# Side-chain swaps in a minibinder against an archaeal SET domain protein

The target is a SET domain-containing protein from Archaea.

Target sequence: MAARYRDRSWLDPRLALLQSSIHGKGLVATQTFRIDEVVIVFGGTLFSKEDIAAGKANNHTLMQVDEDLWLGDPANQPLGKDYFLNHSCDPNLWIADDVTLTARRRIDPGEEVTMDYATHFADPGWTMRNSCNCGSSLCRRIVTGRDWMLKDLQAKYHGHFSRLLNKRIAQVQSAS

Starting binder sequence: PRFFFFSLLTAEQLLKQLEAHFGATYKQMLEEFADSGDAELFLEELEEFYEYFEDQMEEILEALKKQ

In silico complex, binder last:
Amino acid sequence: MAARYRDRSWLDPRLALLQSSIHGKGLVATQTFRIDEVVIVFGGTLFSKEDIAAGKANNHTLMQVDEDLWLGDPANQPLGKDYFLNHSCDPNLWIADDVTLTARRRIDPGEEVTMDYATHFADPGWTMRNSCNCGSSLCRRIVTGRDWMLKDLQAKYHGHFSRLLNKRIAQVQSAS
Amino acid sequence: PRFFFFSLLTAEQLLKQLEAHFGATYKQMLEEFADSGDAELFLEELEEFYEYFEDQMEEILEALKKQ
């Protein structure tokens, strides 16, 4: 049976790691991506909550893929370049299937690729450490693990949250 | 940083994690340099680690404030 996830994240070779105007380094398109092209596929090692509490995972790389399961990098492993994928409140990437990020619109050379971290992060106690400085008129400034509950975001990103969050959104919407 | 999981780890545990990560990263960087002689690549990788180091130090400092 094939593994559910790749051992390491895959990034399209048209991405280069360069200085970002958002935060630190970022992933910048060197050639055009068309709408719906696959750009990044997250991979890594699976961790339980117990594994995370024991310090086995790099906390900055974790993506929750099921109620009790996280995908990310081991604590002592060198960084994958997907670490440098920055947040935007007006992103040009979004989740198309589980851990696959596709172009949400045409991306031209020189543009930094970004995702909205709120489509992925489900921890209600989480807040992005730095205020968002993406420059969008839609910028939320403060990005949290509760943002998926916002009706505007549910509509904007319909079906393009993590699999876990798409399920939670459907449950909340059917209960109201 | 792409994601931040608010950790149950103490500042001491976070420092130990950072030490282990640095050790593994630096060892790999040295091996790659020994094989290739590419000093520019070595410096680029060190800059990537520095960004990670800064991110982790911010988390450690926050944990210390809570202890």
């Amino acid at each position: 049976m094939a593994a559910r996830y790749r051992d390491r994240s895959w990034l399209d070779p048209r991405l280069a790691l360069l200085q970002s105007s958002i935060h630190g380094k970022g992933l910048v398109a060197t050639q055009t991506f068309r709408i719906d092209e696959v750009v990044i596929v997250f991979g890594g090692t699976l961790f339980s909550k117990e594994d995370i509490a024991a310090g086995k995972a790099n906390n900055h790389t974790l993506m929750q893929v099921d109620e009790d399961l996280w995908l990310g990098d081991p604590a002592n492993q060198p960084l994958g370049k997907d670490y440098f994928l920055n947040h935007s409140c007006d992103p040009n990437l979004w989740i198309a299937d589980d851990v696959t990020l596709t172009a949400r619109r045409r991306i031209d050379p020189g543009e930094e690729v970004t995702m909205d971290y709120a489509t992925h992060f489900a921890d209600p106690g989480w807040t992005m450490r730095n205020s968002c400085n993406c420059g969008s008129s839609l910028c939320r400034r403060i990005v949290t693990g509760r943002d998926w509950m916002l009706k505007d975001l549910q509509a904007k990103y319909h079906g393009h949250f993590s699999r876990l969050l798409n399920k939670r959104i459907a449950q909340v919407q059917s209960a109201s | 940083p792409r994601f931040f999981f608010f950790s149950l780890l103490t500042a001491e545990q976070l420092l130990k994690q950072l030490e282990a990560h640095f050790g593994a990263t630096y060892k790999q960087m040295l091996e790659e340099f020994a094989d290739s002689g590419d000093a520019e690549l070595f410096l680029e990788e060190l800059e990537e680690f520095y960004e990670y180091f800064e991110d982790q130090m911010e988390e450690i400092l926050e944990a210390l404030k809570k202890q």

All structures and binding effects described here are computed predictions, not experimental observations.

## Round 1: D55E

The starting design serves as the first baseline. D55E lengthens binder Asp55, a helix 2 residue that hydrogen-bonds to target Tyr83. Relative to the baseline, the swap is predicted to give a poorer binder and is dropped. The variant cannot be placed reliably, but the hydrogen bond may depend on aspartate's shorter reach.

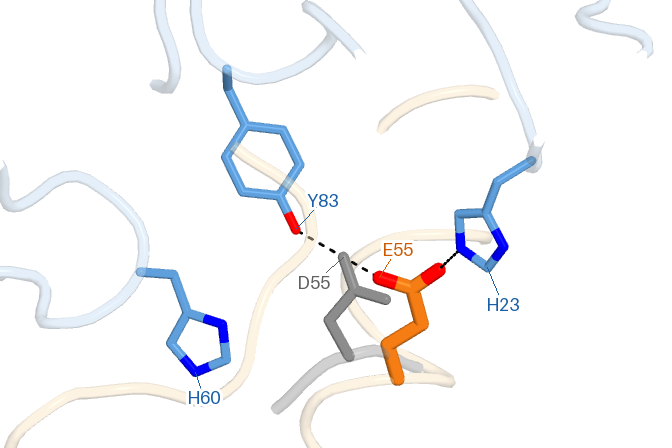
D55E near target His23, His60 and Tyr83, with the old side chain gray, the new one orange and target residues blue. Dashes in these pictures mark polar contacts in a single prediction; the text goes by what most predictions agree on, which may be fewer bonds.

## Round 2: R2K and E51D

In the binder's N-terminal loop, Arg2 forms a salt bridge with target Asp82 and lies against Phe42, Leu85 and Tyr117. Binder Glu51, in helix 2, contacts target Gly24, Phe84 and the Lys25 backbone. The complex bearing R2K and E51D is predicted to be looser, so the baseline stays. Its geometry is uncertain. Both swaps conserve charge, suggesting that shape or reach matters at one or both sites.

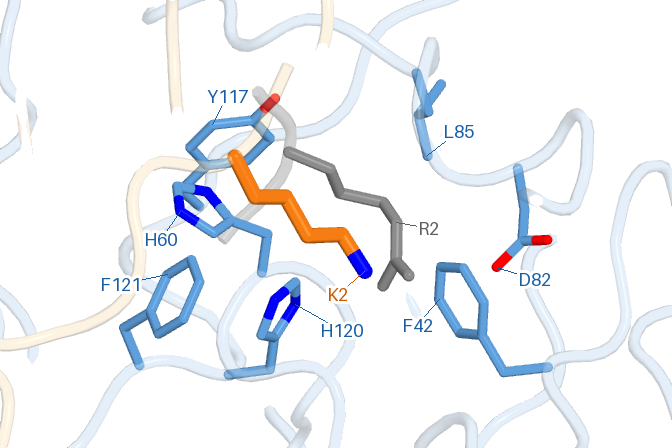
R2K beside target Phe42, Asp82, Leu85 and Tyr117.

## Round 3: E59K

E59K reverses the charge of binder Glu59, which hydrogen-bonds to target His60 from helix 2. This variant is expected to bind far more weakly than the baseline and is discarded. No dependable structure emerges, although lysine plausibly forfeits the hydrogen bond and repels nearby target Arg129.

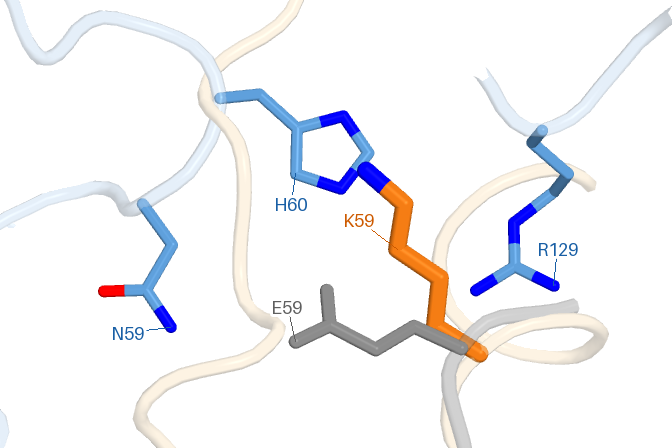
E59K near target Asn59, His60 and Arg129, with the designs superimposed.

## Round 4: L8W

L8W enlarges binder Leu8, a loop residue that only grazes target Ala53. For predicted binding, the swap is beneficial, and it enters the baseline. Trp8 rests against target Lys49 and Ile52, suggesting that the broad indole covers nonpolar surface beyond leucine's reach. Elsewhere, binder Arg2 and Phe4 gain hydrogen bonds to target Thr61 and Asn59, respectively, while binder Glu47 loses its salt bridge to target Lys25.

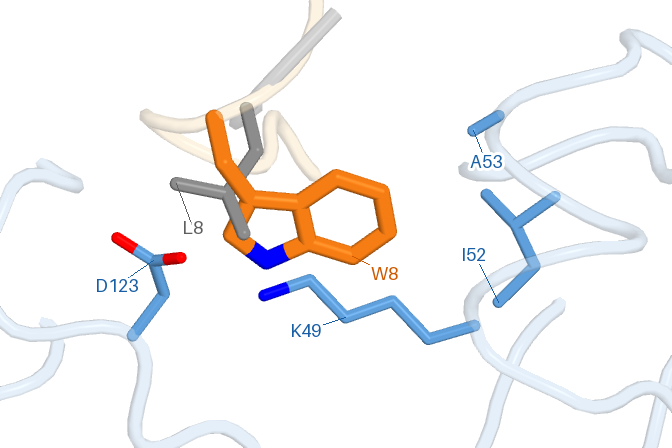
L8W near target Lys49, Ile52 and Ala53, with the designs superimposed.

## Round 5: F6H

F6H places a smaller, polar ring in the binder loop, where Phe6 contacts target Ile52, Asn59, Leu62, Trp70, Phe121 and Asp123. The computed outcome is a decline in binding, and Phe6 stays. His6 hydrogen-bonds to target Asn59 and Trp70 but no longer packs against Ile52, Trp70 or Asp123. In this largely hydrophobic pocket, the new bonds apparently do not repay the lost packing.

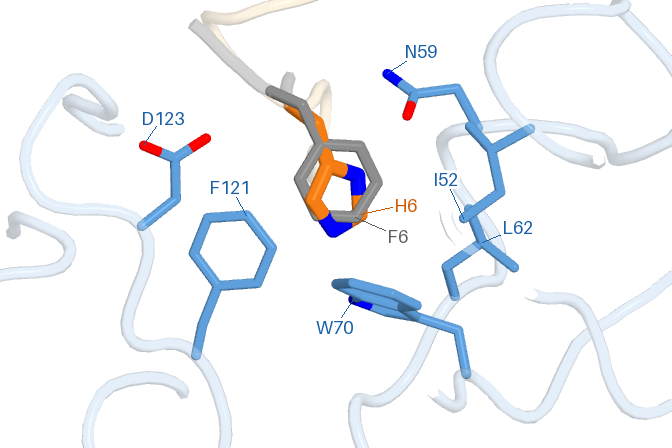
F6H among target Ile52, Asn59, Leu62, Trp70 and Phe121.

## Round 6: Q56N

Q56N shortens binder Gln56, a helix 2 residue that touches and hydrogen-bonds to target His60. Compared with the baseline, the modelled binder is much poorer and is set aside. Its placement is unresolved. Because the amide is conserved, glutamine's extra length may be what brings it to His60.

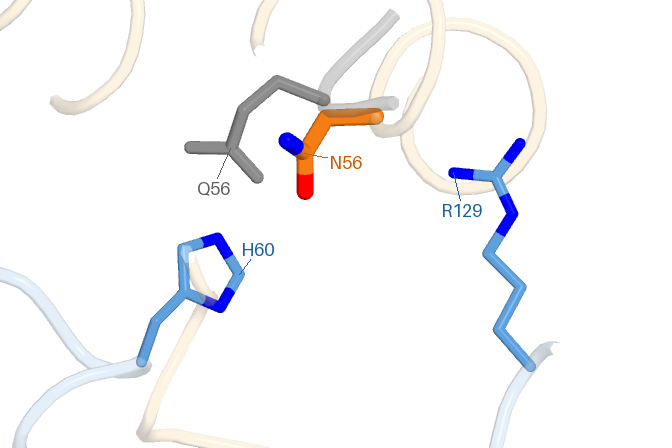
Q56N near target His60 and Arg129, with the designs superimposed.

## Round 7: R2K and F3N

R2K alters the binder's salt bridge to target Asp82, while F3N removes the neighboring ring that lies against target His60 and Arg129. The complex is predicted to be about as tight as the baseline, which is retained. Binder Lys2 keeps the salt bridge but loses target Phe42 and Leu85, and the Asn3 backbone hydrogen-bonds to target Trp126. The swaps could each be neutral or could offset one another.

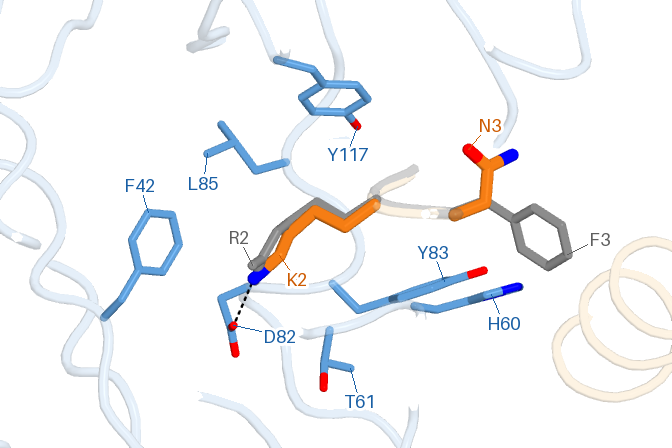
R2K and F3N near target Phe42, His60, Asp82 and Tyr117.

## Round 8: R2M

R2M removes the charge of binder Arg2, which pairs with target Asp82 and hydrogen-bonds to the Thr61 backbone. This variant is computed to bind more weakly, so Arg2 remains. Met2 still contacts target Phe42, Leu85 and Tyr117 but gives up Asp82, Thr61 and Tyr83. Nonpolar packing alone seems insufficient at a site that also offers an acid and backbone partners.

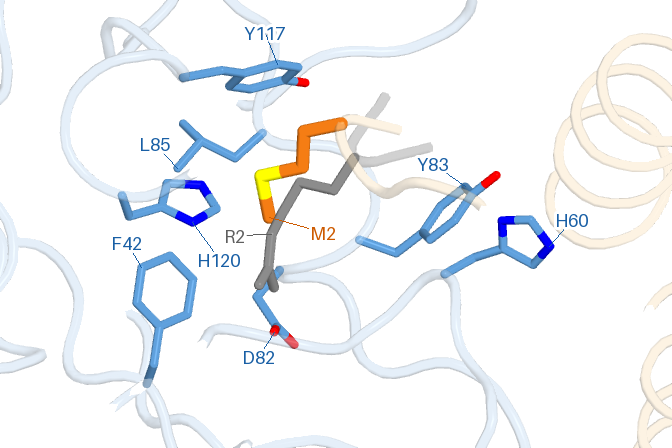
R2M among target Phe42, Asp82, Tyr83, Leu85 and Tyr117.

## Round 9: Q17L

Binder Gln17, in helix 1, hydrogen-bonds to the backbone of target Ala57 and touches Asn59. For predicted binding, Q17L is strongly detrimental and is not kept. The new contacts cannot be assigned with confidence, but leucine's side chain cannot hydrogen-bond and may leave the target backbone without a partner.

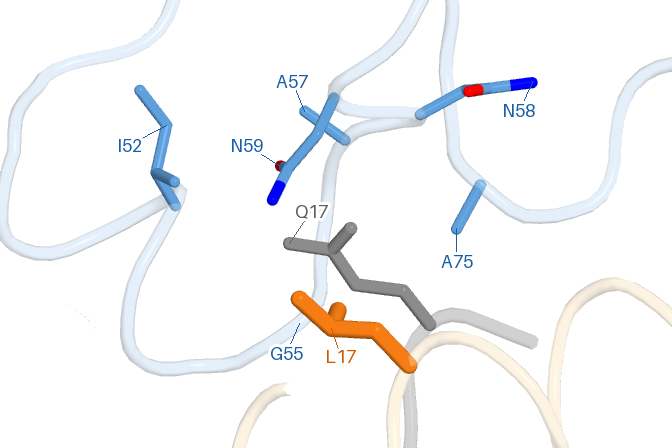
Q17L beside target Gly55, Ala57, Asn58 and Asn59.

## Round 10: P1N and Q17T

P1N replaces binder Pro1, which contacts target His23, Tyr83 and Tyr117, and Q17T shortens the binder side chain bonded to target Ala57. The expected outcome is a steep decline in binding, and neither swap is kept. No trustworthy arrangement is found. Losing Gln17 could account for this, as in round 9, but P1N may also contribute.

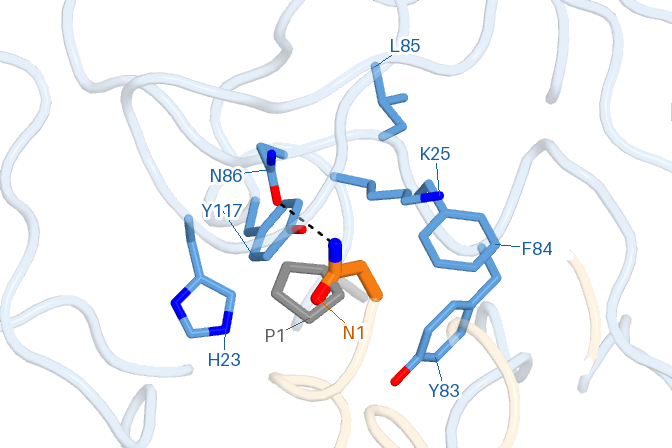
P1N near target His23, Tyr83, Asn86 and Tyr117.

## Round 11: R2M and A24W

R2M again removes the binder's partner for target Asp82, while A24W enlarges binder Ala24, which meets target Asn76 from helix 1. Relative to the baseline, the pair yields a far poorer predicted binder and is rejected. The binding mode is unclear. R2M alone costs less, which suggests that tryptophan crowds the close approach to Asn76.

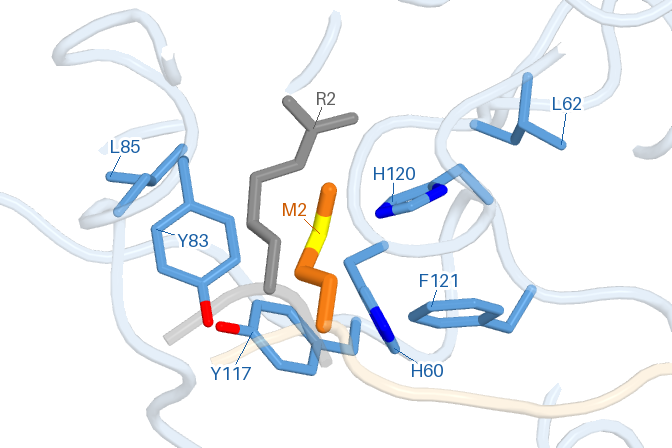
R2M near target Tyr83, Leu85, Tyr117 and His120.

## Round 12: F3Q

F3Q substitutes a flexible amide for binder Phe3, whose ring lies against target His60 and Arg129. The resulting complex is predicted to be tighter, and F3Q joins L8W in the baseline. Gln3 contacts target Met128, hydrogen-bonds to the Arg129 backbone and uses its own backbone to bond to Trp126. This target loop appears to reward polar interactions that a phenyl ring cannot supply.

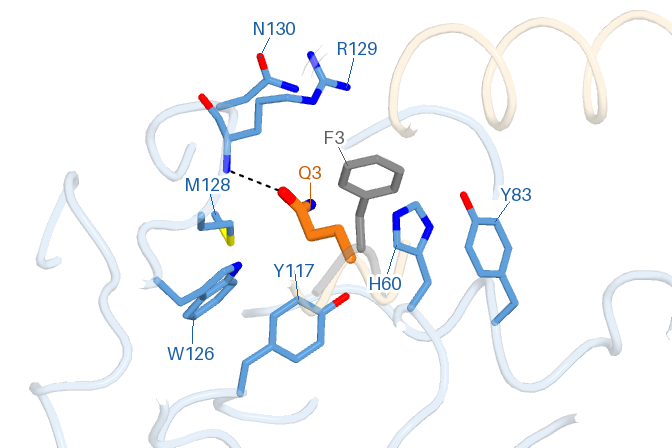
F3Q beside target His60, Trp126, Met128 and Arg129.

## Round 13: R2K and F4V

R2K, at the binder's salt bridge to target Asp82, is combined with F4V, which shrinks a loop residue nestled among target His60, Tyr117, His120, Phe121 and Trp126. This variant is predicted to bind much more weakly and is discarded. Binder Lys2 retains only target Tyr117, while Val4 loses target Tyr117, His120 and Trp126. Valine probably underfills the aromatic pocket, although its effect cannot be separated from that of R2K.

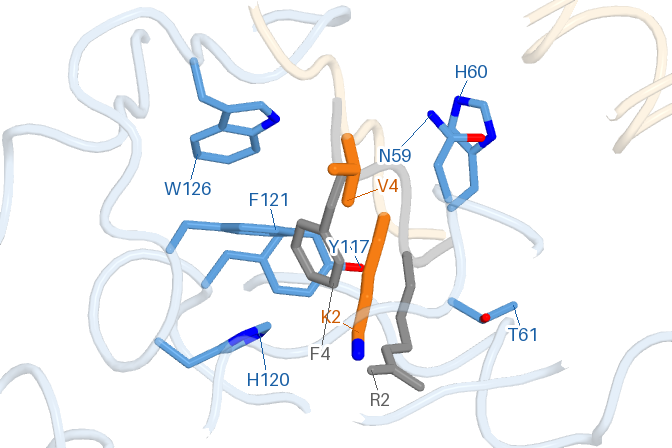
R2K and F4V near target His60, Tyr117, His120, Phe121 and Trp126.

## Round 14: A20S

A20S adds a hydroxyl to binder Ala20, which sits in helix 1 against target Ala75 and Asn76. For modelled binding, the swap is detrimental, and alanine is retained. Ser20 makes only glancing contact with both residues and gains no hydrogen bond to the target, so a plain methyl group probably suits this spot better.

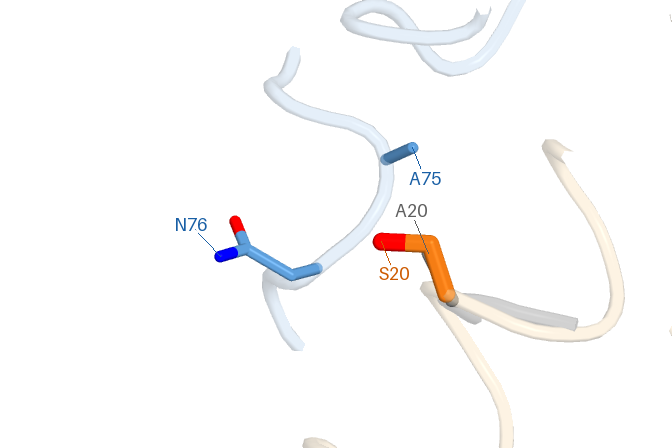
A20S opposite target Ala75 and Asn76.

## Round 15: P1S and F5T

P1S and F5T introduce hydroxyls into the binder loop. Pro1 contacts target His23, Tyr83 and Tyr117, whereas Phe5 only brushes target Asn59, Phe121, Asp123 and Trp126. The predicted outcome is improved binding, and both swaps are carried forward.

Binder Ser1 adds a side-chain hydrogen bond to target His23 and a backbone bond to Asn86, while Thr5 bonds to target Asn59. Binder Gln3 also shifts, trading target Trp126 and Arg129 for His23 and Tyr117. Small polar residues may seat the loop better, but neither swap can be credited alone.

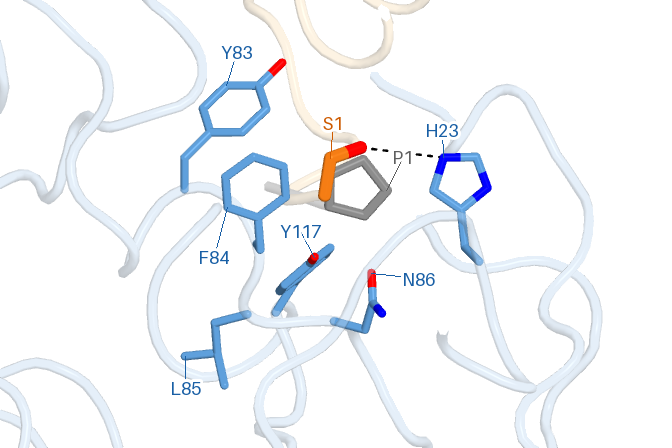
P1S beside target His23, Tyr83, Asn86 and Tyr117.

## Round 16: E51Q and E59D

E51Q neutralizes binder Glu51, which meets target Gly24, Lys25 and Phe84. E59D shortens binder Glu59, which now touches target His60 and forms a salt bridge with Arg129. Relative to the baseline, the predicted binder is roughly equivalent, and the pair is not adopted. Gln51 preserves the same contacts, and Asp59 keeps the salt bridge while hydrogen-bonding to target His60. Charge may therefore matter more at position 59 than at 51.

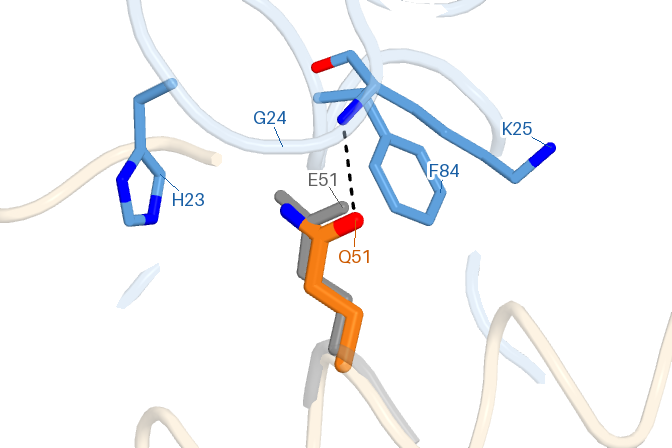
E51Q near target His23, Gly24, Lys25 and Phe84.

## Round 17: Y52F

Y52F removes the hydroxyl from binder Tyr52, a helix 2 residue resting on target Leu79 and Tyr83. The modelled complex is about as tight as before, and Tyr52 stays. Phe52 touches the same residues, implying that the ring provides the useful contact.

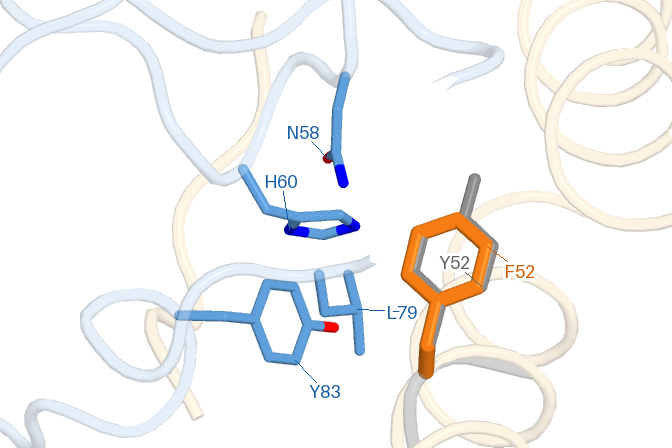
Y52F beside target Asn58, His60, Leu79 and Tyr83.

## Round 18: Q3L and E59T

Q3L replaces binder Gln3, which contacts target His23, Tyr117 and Met128 and hydrogen-bonds to Asn130. E59T removes a binder carboxylate paired with target Arg129. This variant is expected to bind far more weakly, and the baseline stands. Leu3 exchanges its former partners for target His60 and Trp126, while Thr59 touches target His60 without forming the salt bridge. Either loss of polar contact, or both, could be responsible.

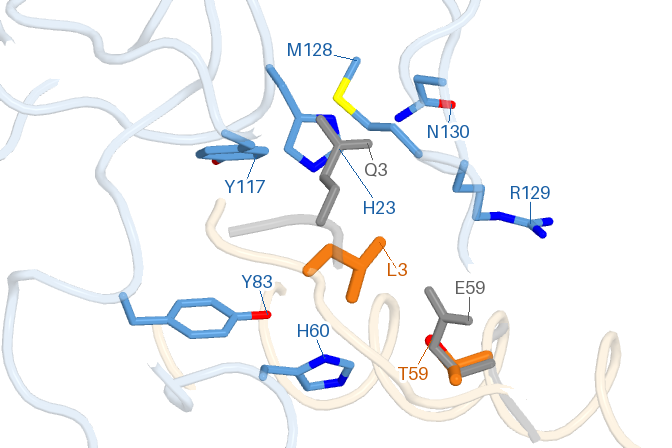
Q3L and E59T near target His23, His60, Met128, Arg129 and Asn130.

## The design carrying P1S, F3Q, F5T and L8W

The best design is the baseline established in round 15. It is predicted to bind far better than the starting design, and its interface is modelled with confidence.

Final binder sequence: SRQFTFSWLTAEQLLKQLEAHFGATYKQMLEEFADSGDAELFLEELEEFYEYFEDQMEEILEALKKQ

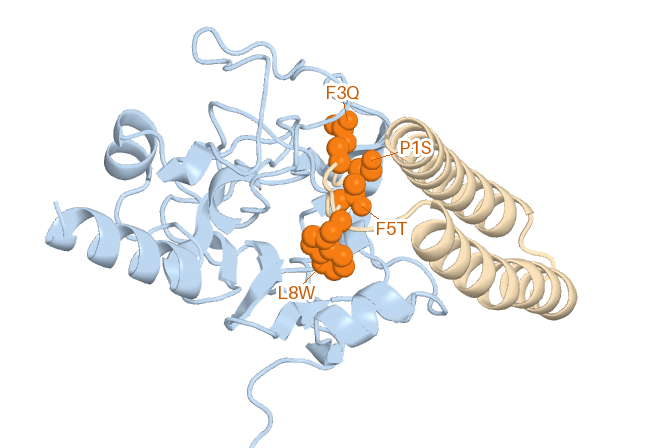
The whole final complex, with the target pale blue, the binder pale orange and the side chains from P1S, F3Q, F5T and L8W as orange spheres.

## What the predictions favor

The predictions favor an N-terminal binder loop that mixes aromatic anchors with hydrogen-bonding residues. Phe4 fills the pocket around target His120 and Trp126, Phe6 covers target Leu62 and Trp70, and Trp8 reaches target Lys49 and Ile52. Binder Arg2 combines packing with a salt bridge to target Asp82. Glutamine is favored at position 3, as are serine and threonine at positions 1 and 5, although these two are tested only together.

On the binder helices, the preferred residues are Gln17 for the target backbone near Ala57, alanine at 20 and probably 24, Asp55 for target Tyr83, Gln56 for target His60, and an acid at 59 facing target Arg129. The charge of binder Glu51 and the hydroxyl of Tyr52 appear dispensable.

The predictions argue against changing side-chain length at binder positions 55 and 56, placing a positive charge at 59, making position 2 or 17 nonpolar, and replacing the phenyl ring at 6, and probably at 4, with something smaller.